The target is a DUF2188 domain-containing protein from Azospirillum sp. TSO22-1, possibly a single domain of it, and the binder is a nanobody.

Target sequence: MRPVGLPGGDKDGSLRTELAFFVVERSGGWLVRADGFVYGPYASFILALHGAVHEAQAAGDCGFASLVLVQSSGGQPYEAAWTYGRDPYPFADAP

Starting nanobody: QVQLVESGGGLVQPGRSLRLSCAASGYTIILLKLAWYRQAPGKQRELVASISSSGRTDYADSVKGRFTISRDNGKNTVYLQMNSLKPEDTAVYYCNVLWTDYWGQGTQVTVSS

Structure prediction before any mutation:
């Protein structure tokens, strides 16, 4: 992983680049937005959440401070639903 | 498609305890934030307690110290232990997956002499 904008000689891993995956509802469906990418549409919140957590886990494994934020309707504040290294990844014990 | 089924409601005297269960099916609750809401007749549905995927809990002020929300991911179930019940706790209690319209059918809790 080559983090953009991080100085090479600064600090330990505490200077990880944050990468947020936003789970948002659009008309009749769900999207995940991250770093200019858009995933979906998903037929349900649960599918979108699963997809976002999957991508956030992969990003965290590559060195990002990744998290999943949820907004269930336009104009509502985002709420943290999952944070890499803090919340369980449901397939952590899979081969 | 998550289906939620609440159980454990009933008629009890003030000061007694009940334990509500919310059994989920159709999808695992491991990633989900779940909540108990309640609705008394003529009142708006109100949040009672919530529990995150990692087990972090939050409670309405009116139930703090008396109610405990918990989860058992292996049984795909969320619980609400209700102690020191008061007549004002009388309501239909609903289980919900937060940020969704997935709700159970509700279970009636009546606290009355």
């Amino acid at each position: 992983m080559r983090p953009v904008g991080l100085p090479g000689g600064d600090k330990d891993g505490s200077l990880r680049t944050e990468l947020a995956f936003f789970v948002v509802e659009r008309s009749g469906g769900w999207l995940v937005r991250a770093d200019g990418f858009v995933y979906g549409p998903y037929a349900s919140f649960i599918l979108a959440l699963h997809g976002a957590v999957h991508e956030a886990q992969a990003a965290g494994d590559c060195g990002f401070a990744s998290l999943v934020l949820v907004q269930s309707s336009g104009g509502q504040p985002y709420e943290a639903a999952w944070t890499y290294g803090r919340d369980p990844y449901p397939f952590a014990d899979a081969p | 498609q998550v289906q939620l089924v609440e159980s454990g409601g009933g008629l009890v005297q003030p000061g007694r305890s009940l334990r509500l269960s919310c059994a989920a099916s159709g999808y695992t609750i491991i990633l989900l934030k779940l909540a108990w809401y309640r609705q008394a007749p003529g009142k708006q549905r109100e949040l009672v307690a919530s529990i995150s995927s990692s087990g972090r809990t939050d409670y309405a002020d009116s139930v703090k110290g008396r109610f405990t929300i918990s989860r058992d991911n292996g049984k795909n179930t969320v619980y609400l232990q209700m102690n020191s019940l008061k007549p004002e706790d009388t309501a239909v209690y609903y289980c919900n997956v937060l940020w969704t319209d997935y709700w159970g059918q509700g279970t009636q809790v009546t606290v009355s002499s």

The target's site combines a helical surface (Phe45, Ile46, Leu49, His50, Val53), strand residues including Val70, Glu79, Ala81 and Trp82, and a loop running from Arg86 to Phe91. Numbering is sequential along each chain, with no antibody scheme.

However plausible they seem, all structures and binding effects here are computed, not measured. Each mutant carries one replacement in the nanobody and is compared with the template, the best design so far. The first template is the starting nanobody, which has no reliable modelled pose on the target.

## Ser53 in CDR2

Q: What does Ser53 to Leu do?

A: It is predicted to be deleterious. A small hydroxyl gives way to a hydrophobic branch, but neither version docks convincingly, so no contact explains the result.

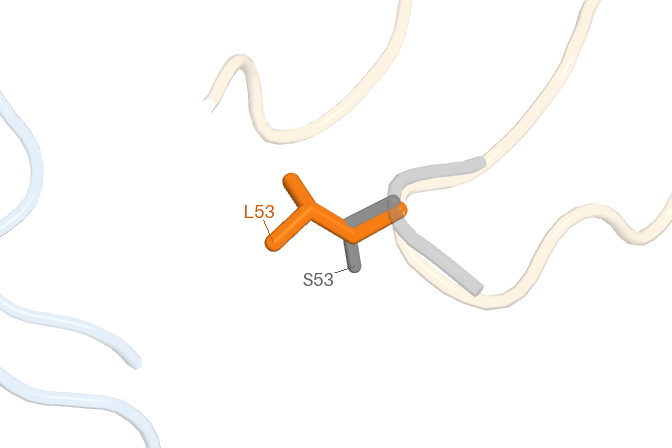
Ser53 to Leu, with the old side chain gray and the new orange; target residues, blue in these close-ups, are too distant to appear here. Throughout, dashed lines are the polar contacts of just the one model drawn; a bond that most other predictions lack is treated as absent in the text.

## Ser52 in CDR2

Q: What about Ser52 to Leu, next door?

A: This mutant is expected to be a weaker binder. The loop gains nonpolar bulk, and its placement stays uncertain.

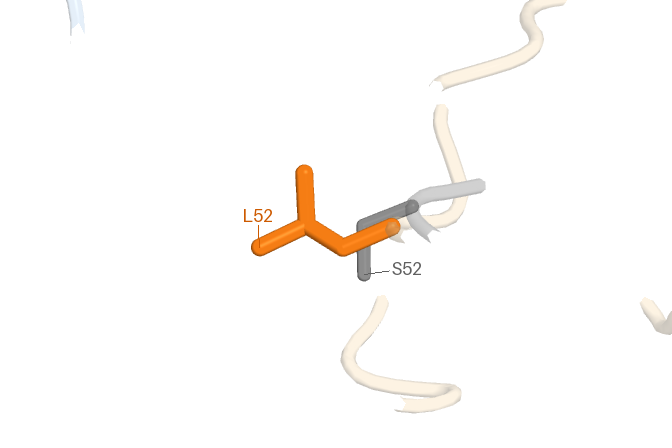
Ser52 to Leu, with no target residue near enough to draw.

## Lys33 in CDR1

Q: How does Lys33 to Arg fare?

A: The replacement is predicted to be deleterious. Arginine keeps the positive charge on a broader group; without a dependable pose, the cause is unclear.

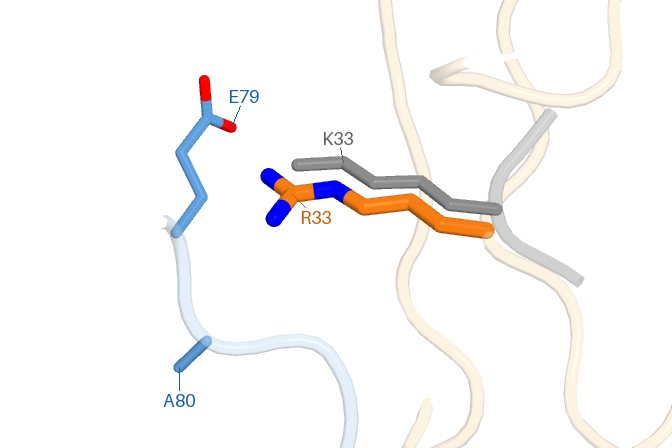
Lys33 to Arg beside the target's Glu79 and Ala80.

## Tyr27 in CDR1

Q: What follows from Tyr27 to Arg?

A: A weaker binder is expected. Trading an aromatic ring for a flexible, charged chain leaves the binding mode unresolved.

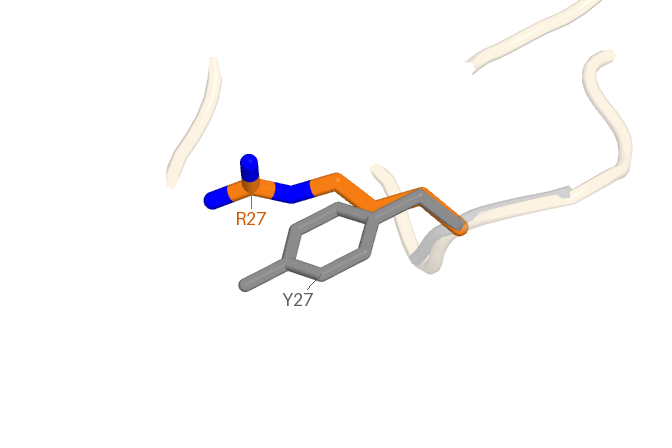
Tyr27 to Arg, with no target residue in range.

## Leu32 in CDR1

Q: What is the effect of Leu32 to Ile?

A: It is predicted to be deleterious. The branch moves closer to the backbone, and the nanobody still finds no definite position.

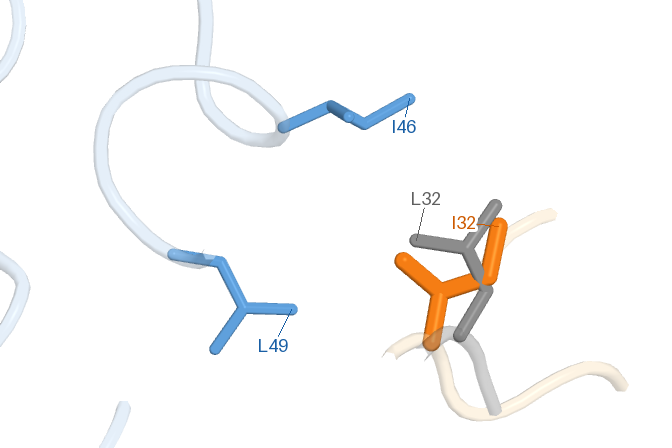
Leu32 to Ile near the target's Ile46 and Leu49.

## Methionine at 32

Q: And Leu32 to Met?

A: The mutant is expected to be a weaker binder. Methionine is hydrophobic but more flexible, and it yields no trustworthy contacts to interpret.

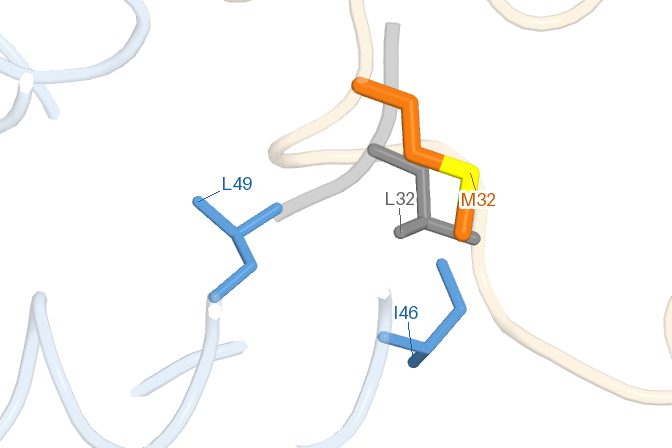
Leu32 to Met near the target's Ile46 and Leu49.

## Tyrosine at 32

Q: What happens with Leu32 to Tyr?

A: This is also predicted to be deleterious, and docking remains uncertain with the larger ring. The starting nanobody is still the template.

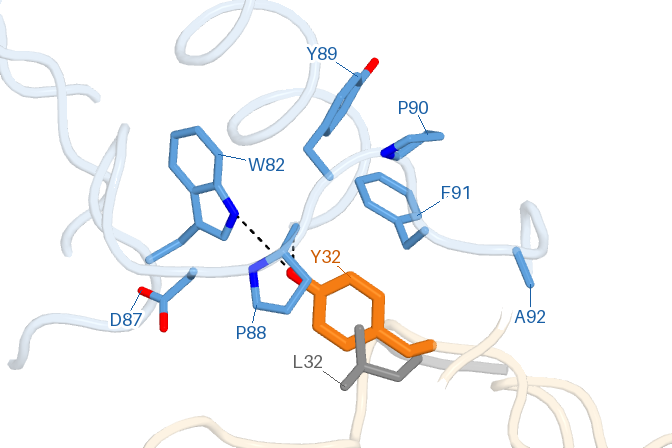
Leu32 to Tyr with the target's Trp82 and Asp87 to Ala92.

## Leu31 in CDR1

Q: How does Leu31 to Gln compare?

A: A weaker binder is expected. A polar amide replaces a hydrocarbon tip, with no credible pose before or after.

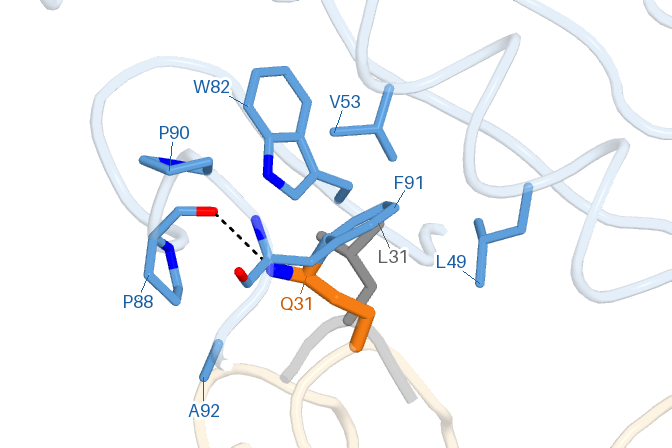
Leu31 to Gln among target residues including Leu49, Val53 and Phe91.

## Valine at 31

Q: What does Leu31 to Val bring?

A: It is predicted to be deleterious. Valine is shorter and branches at the beta carbon; the complex stays poorly defined.

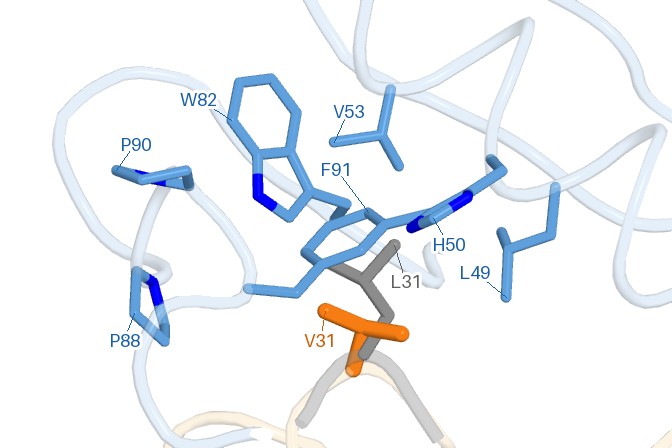
Leu31 to Val among target residues including Leu49, Val53 and Pro90.

## Isoleucine at 31

Q: What comes of Leu31 to Ile?

A: The replacement is predicted to be beneficial. A convincing pose appears, with Ile31 nestled against the target's Leu49, Val53, Pro90 and Phe91, a hydrophobic patch between helix and loop. Leucine has the same size and valine the same beta branch, so the patch probably needs isoleucine's length and shape together. This mutant becomes the template.

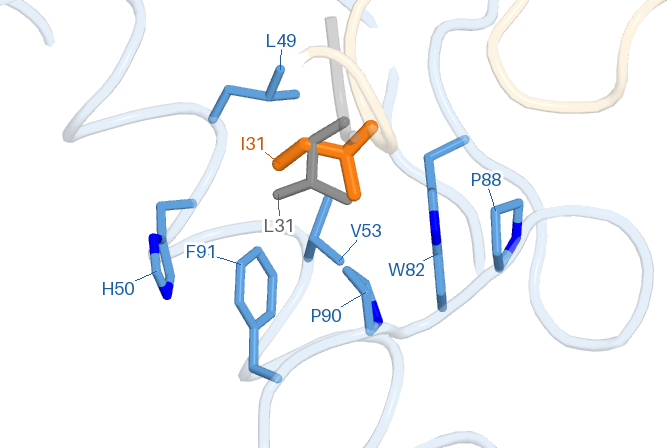
Leu31 to Ile among the target's Leu49, Val53, Trp82, Pro90 and Phe91.

## Phenylalanine at 32

Q: With Ile31 in place, what does Leu32 to Phe do?

A: A much weaker binder is expected. The template's Leu32 rests against the target's Ile46, whereas the mutant loses its reliable pose. Since other hydrophobic side chains also fall short here, leucine's shape seems to matter.

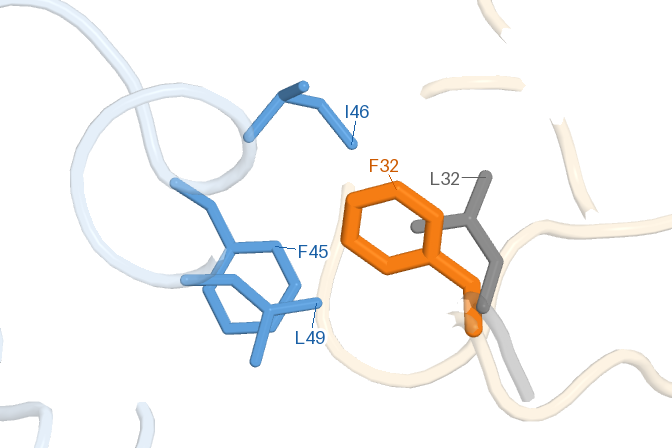
Leu32 to Phe near the target's Phe45, Ile46 and Leu49.

## Aspartate at 53

Q: How does Ser53 to Asp fare?

A: It is predicted to be strongly deleterious. The template's Ser53 hydrogen-bonds to the target's Asp87, and the mutant no longer docks convincingly. Like charges may repel here, although the earlier leucine result suggests that added bulk could also count.

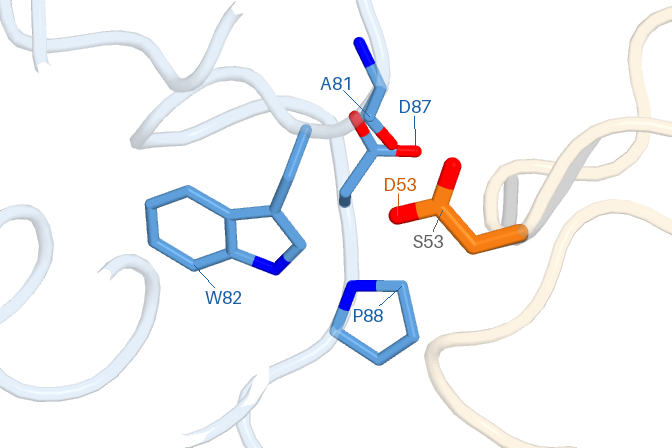
Ser53 to Asp near the target's Ala81, Trp82, Asp87 and Pro88.

## Ser54 in CDR2

Q: What is the effect of Ser54 to Gly?

A: This mutant is expected to be a stronger binder. Ser54 lies against the target's Arg86 and Asp87, hydrogen-bonding to Asp87 through both side chain and backbone. Glycine keeps only the backbone bond. Elsewhere in the nanobody, Ser53 loses its bond to Asp87, while Arg56 comes to rest against the target's Arg86. Glycine's freedom may let CDR2 settle more comfortably, despite the lost bonds. Gly54 joins the template.

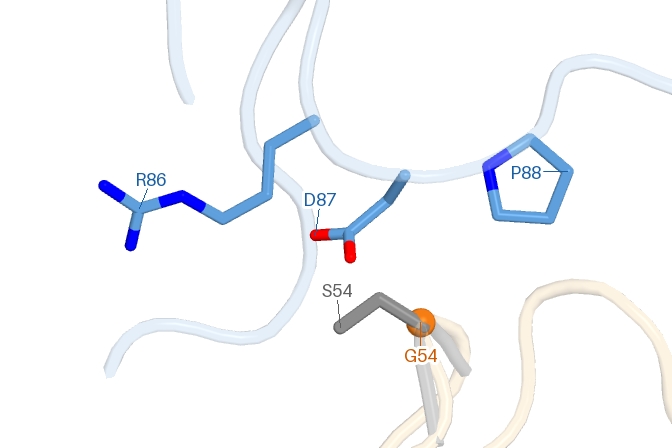
Ser54 to Gly beside the target's Arg86, Asp87 and Pro88.

## Trp99 in CDR3

Q: What happens with Trp99 to Val?

A: The replacement is predicted to be highly deleterious. Tryptophan spans the target's Phe45, Val70, Ser72, Glu79 and Ala81, while valine reaches only Phe45 and Val70. The nanobody's Tyr102 also loses contact with the target's Ile46. Its Ser53 gains packing and a hydrogen bond with the target's Asp87, and its Val97 meets Phe45, but these apparently cannot replace the broad ring.

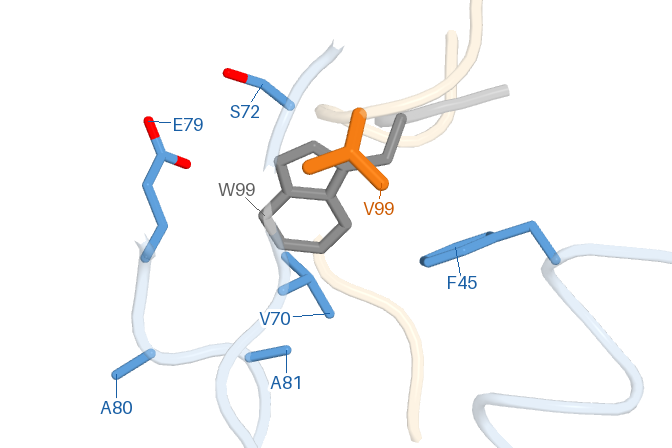
Trp99 to Val with the target's Phe45, Val70, Ser72 and Glu79 to Ala81.

## Isoleucine at 32

Q: What does Leu32 to Ile do in the present template?

A: A far weaker binder is expected. Leucine touches the target's Ile46, but its isomer leaves the pose uncertain. Equal size and hydrophobicity appear insufficient at this position.

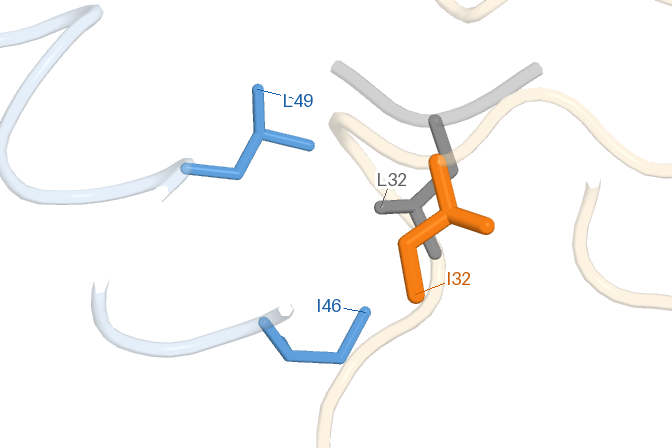
Leu32 to Ile beside the target's Ile46 and Leu49.

## Ile30 in CDR1

Q: How does Ile30 to Pro turn out?

A: It is predicted to be severely deleterious. Ile30 leans on the target's Pro88 and Pro90; with proline, no dependable pose remains. The ring may fit these residues poorly, or distort CDR1 by constraining its backbone.

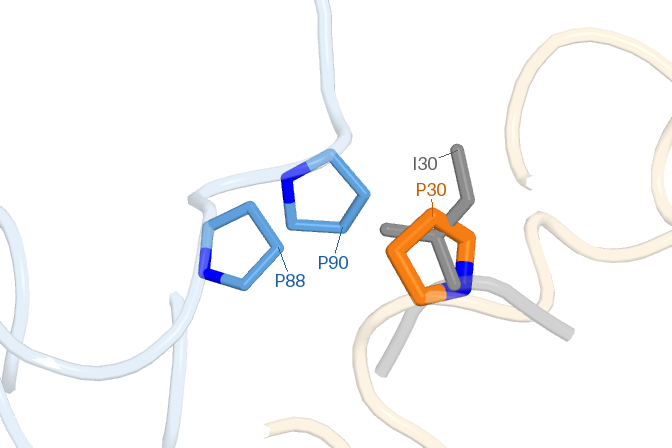
Ile30 to Pro beside the target's Pro88 and Pro90.

## Leu98 in CDR3

Q: What follows from Leu98 to Lys?

A: The replacement is predicted to be beneficial. Both side chains merely graze the target's Phe45, so the contacts do not explain the gain. Lysine may simply suit a position at the edge of the interface. Lys98 is carried into the template.

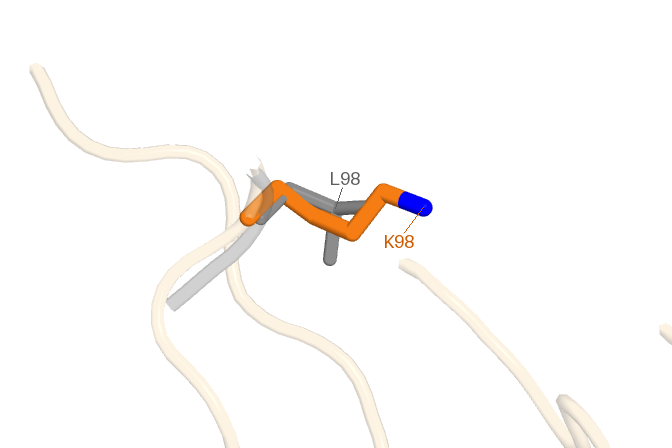
Leu98 to Lys, with no target residue close enough to show.

## Leucine at 30

Q: What about Ile30 to Leu?

A: The mutant is expected to be a much weaker binder. Isoleucine meets both Pro88 and Pro90 of the target, whereas leucine keeps only Pro90. Together with the proline result, this suggests that isoleucine's shape is what fits this loop.

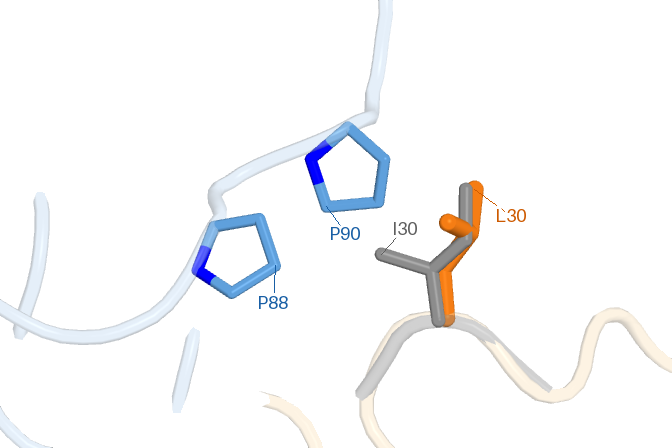
Ile30 to Leu beside the target's Pro88 and Pro90.

## Tyrosine at 32, revisited

Q: How does Leu32 to Tyr fare in the present template?

A: It is predicted to be strongly deleterious. Leucine's contact with the target's Ile46 gives way to an uncertain pose. With Ile, Met, Phe and Tyr all falling short, a specific fit for leucine seems likely.

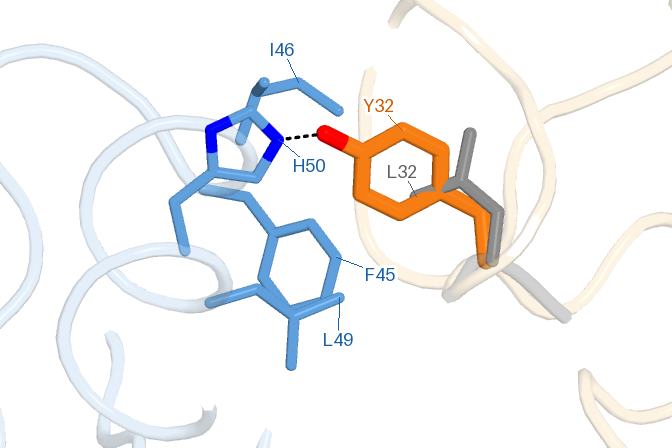
Leu32 to Tyr near the target's Phe45, Ile46, Leu49 and His50.

## What the target wants

The best design combines Leu31 to Ile, Ser54 to Gly and Leu98 to Lys. It has a confidently modelled interface and is expected to be a far stronger binder than the starting nanobody.

Final nanobody: QVQLVESGGGLVQPGRSLRLSCAASGYTIIILKLAWYRQAPGKQRELVASISSGGRTDYADSVKGRFTISRDNGKNTVYLQMNSLKPEDTAVYYCNVKWTDYWGQGTQVTVSS

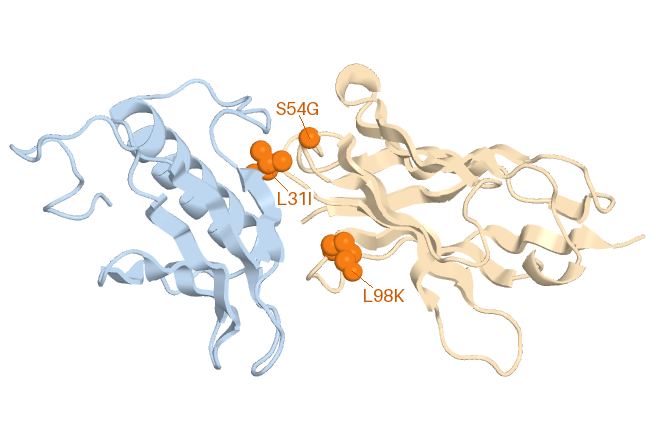
The final complex, with the target pale blue, the nanobody pale orange and the replaced side chains as orange spheres.

The predictions favor precisely shaped hydrophobic side chains in CDR1: Ile30 on the target's Pro88 and Pro90, Ile31 among its Leu49, Val53, Trp82, Pro90 and Phe91, and Leu32 on its Ile46. In CDR3, they favor the broad ring of Trp99 between the target's Phe45 and strands, with lysine over leucine at the peripheral position 98. The nanobody's Val2, Tyr27 and Tyr102 also cover the target's Ile46, and its Thr100 touches Phe45.

Polar contacts complete the modelled interface. The nanobody's Tyr27 hydrogen-bonds to the target's His50, and its Lys33 forms a salt bridge with Glu79. The target's Asp87 takes a backbone hydrogen bond from Gly54 and a salt bridge from Arg56, although that arginine also lies near the like-charged Arg86 of the target.

The predictions argue against shrinking Trp99, putting an acid at 53, or placing leucine at 52 or 53 or arginine at 27 or 33, though these leucines and arginines were tried only before a reliable pose emerged. They also disfavor treating leucine and isoleucine as interchangeable at positions 30 to 32.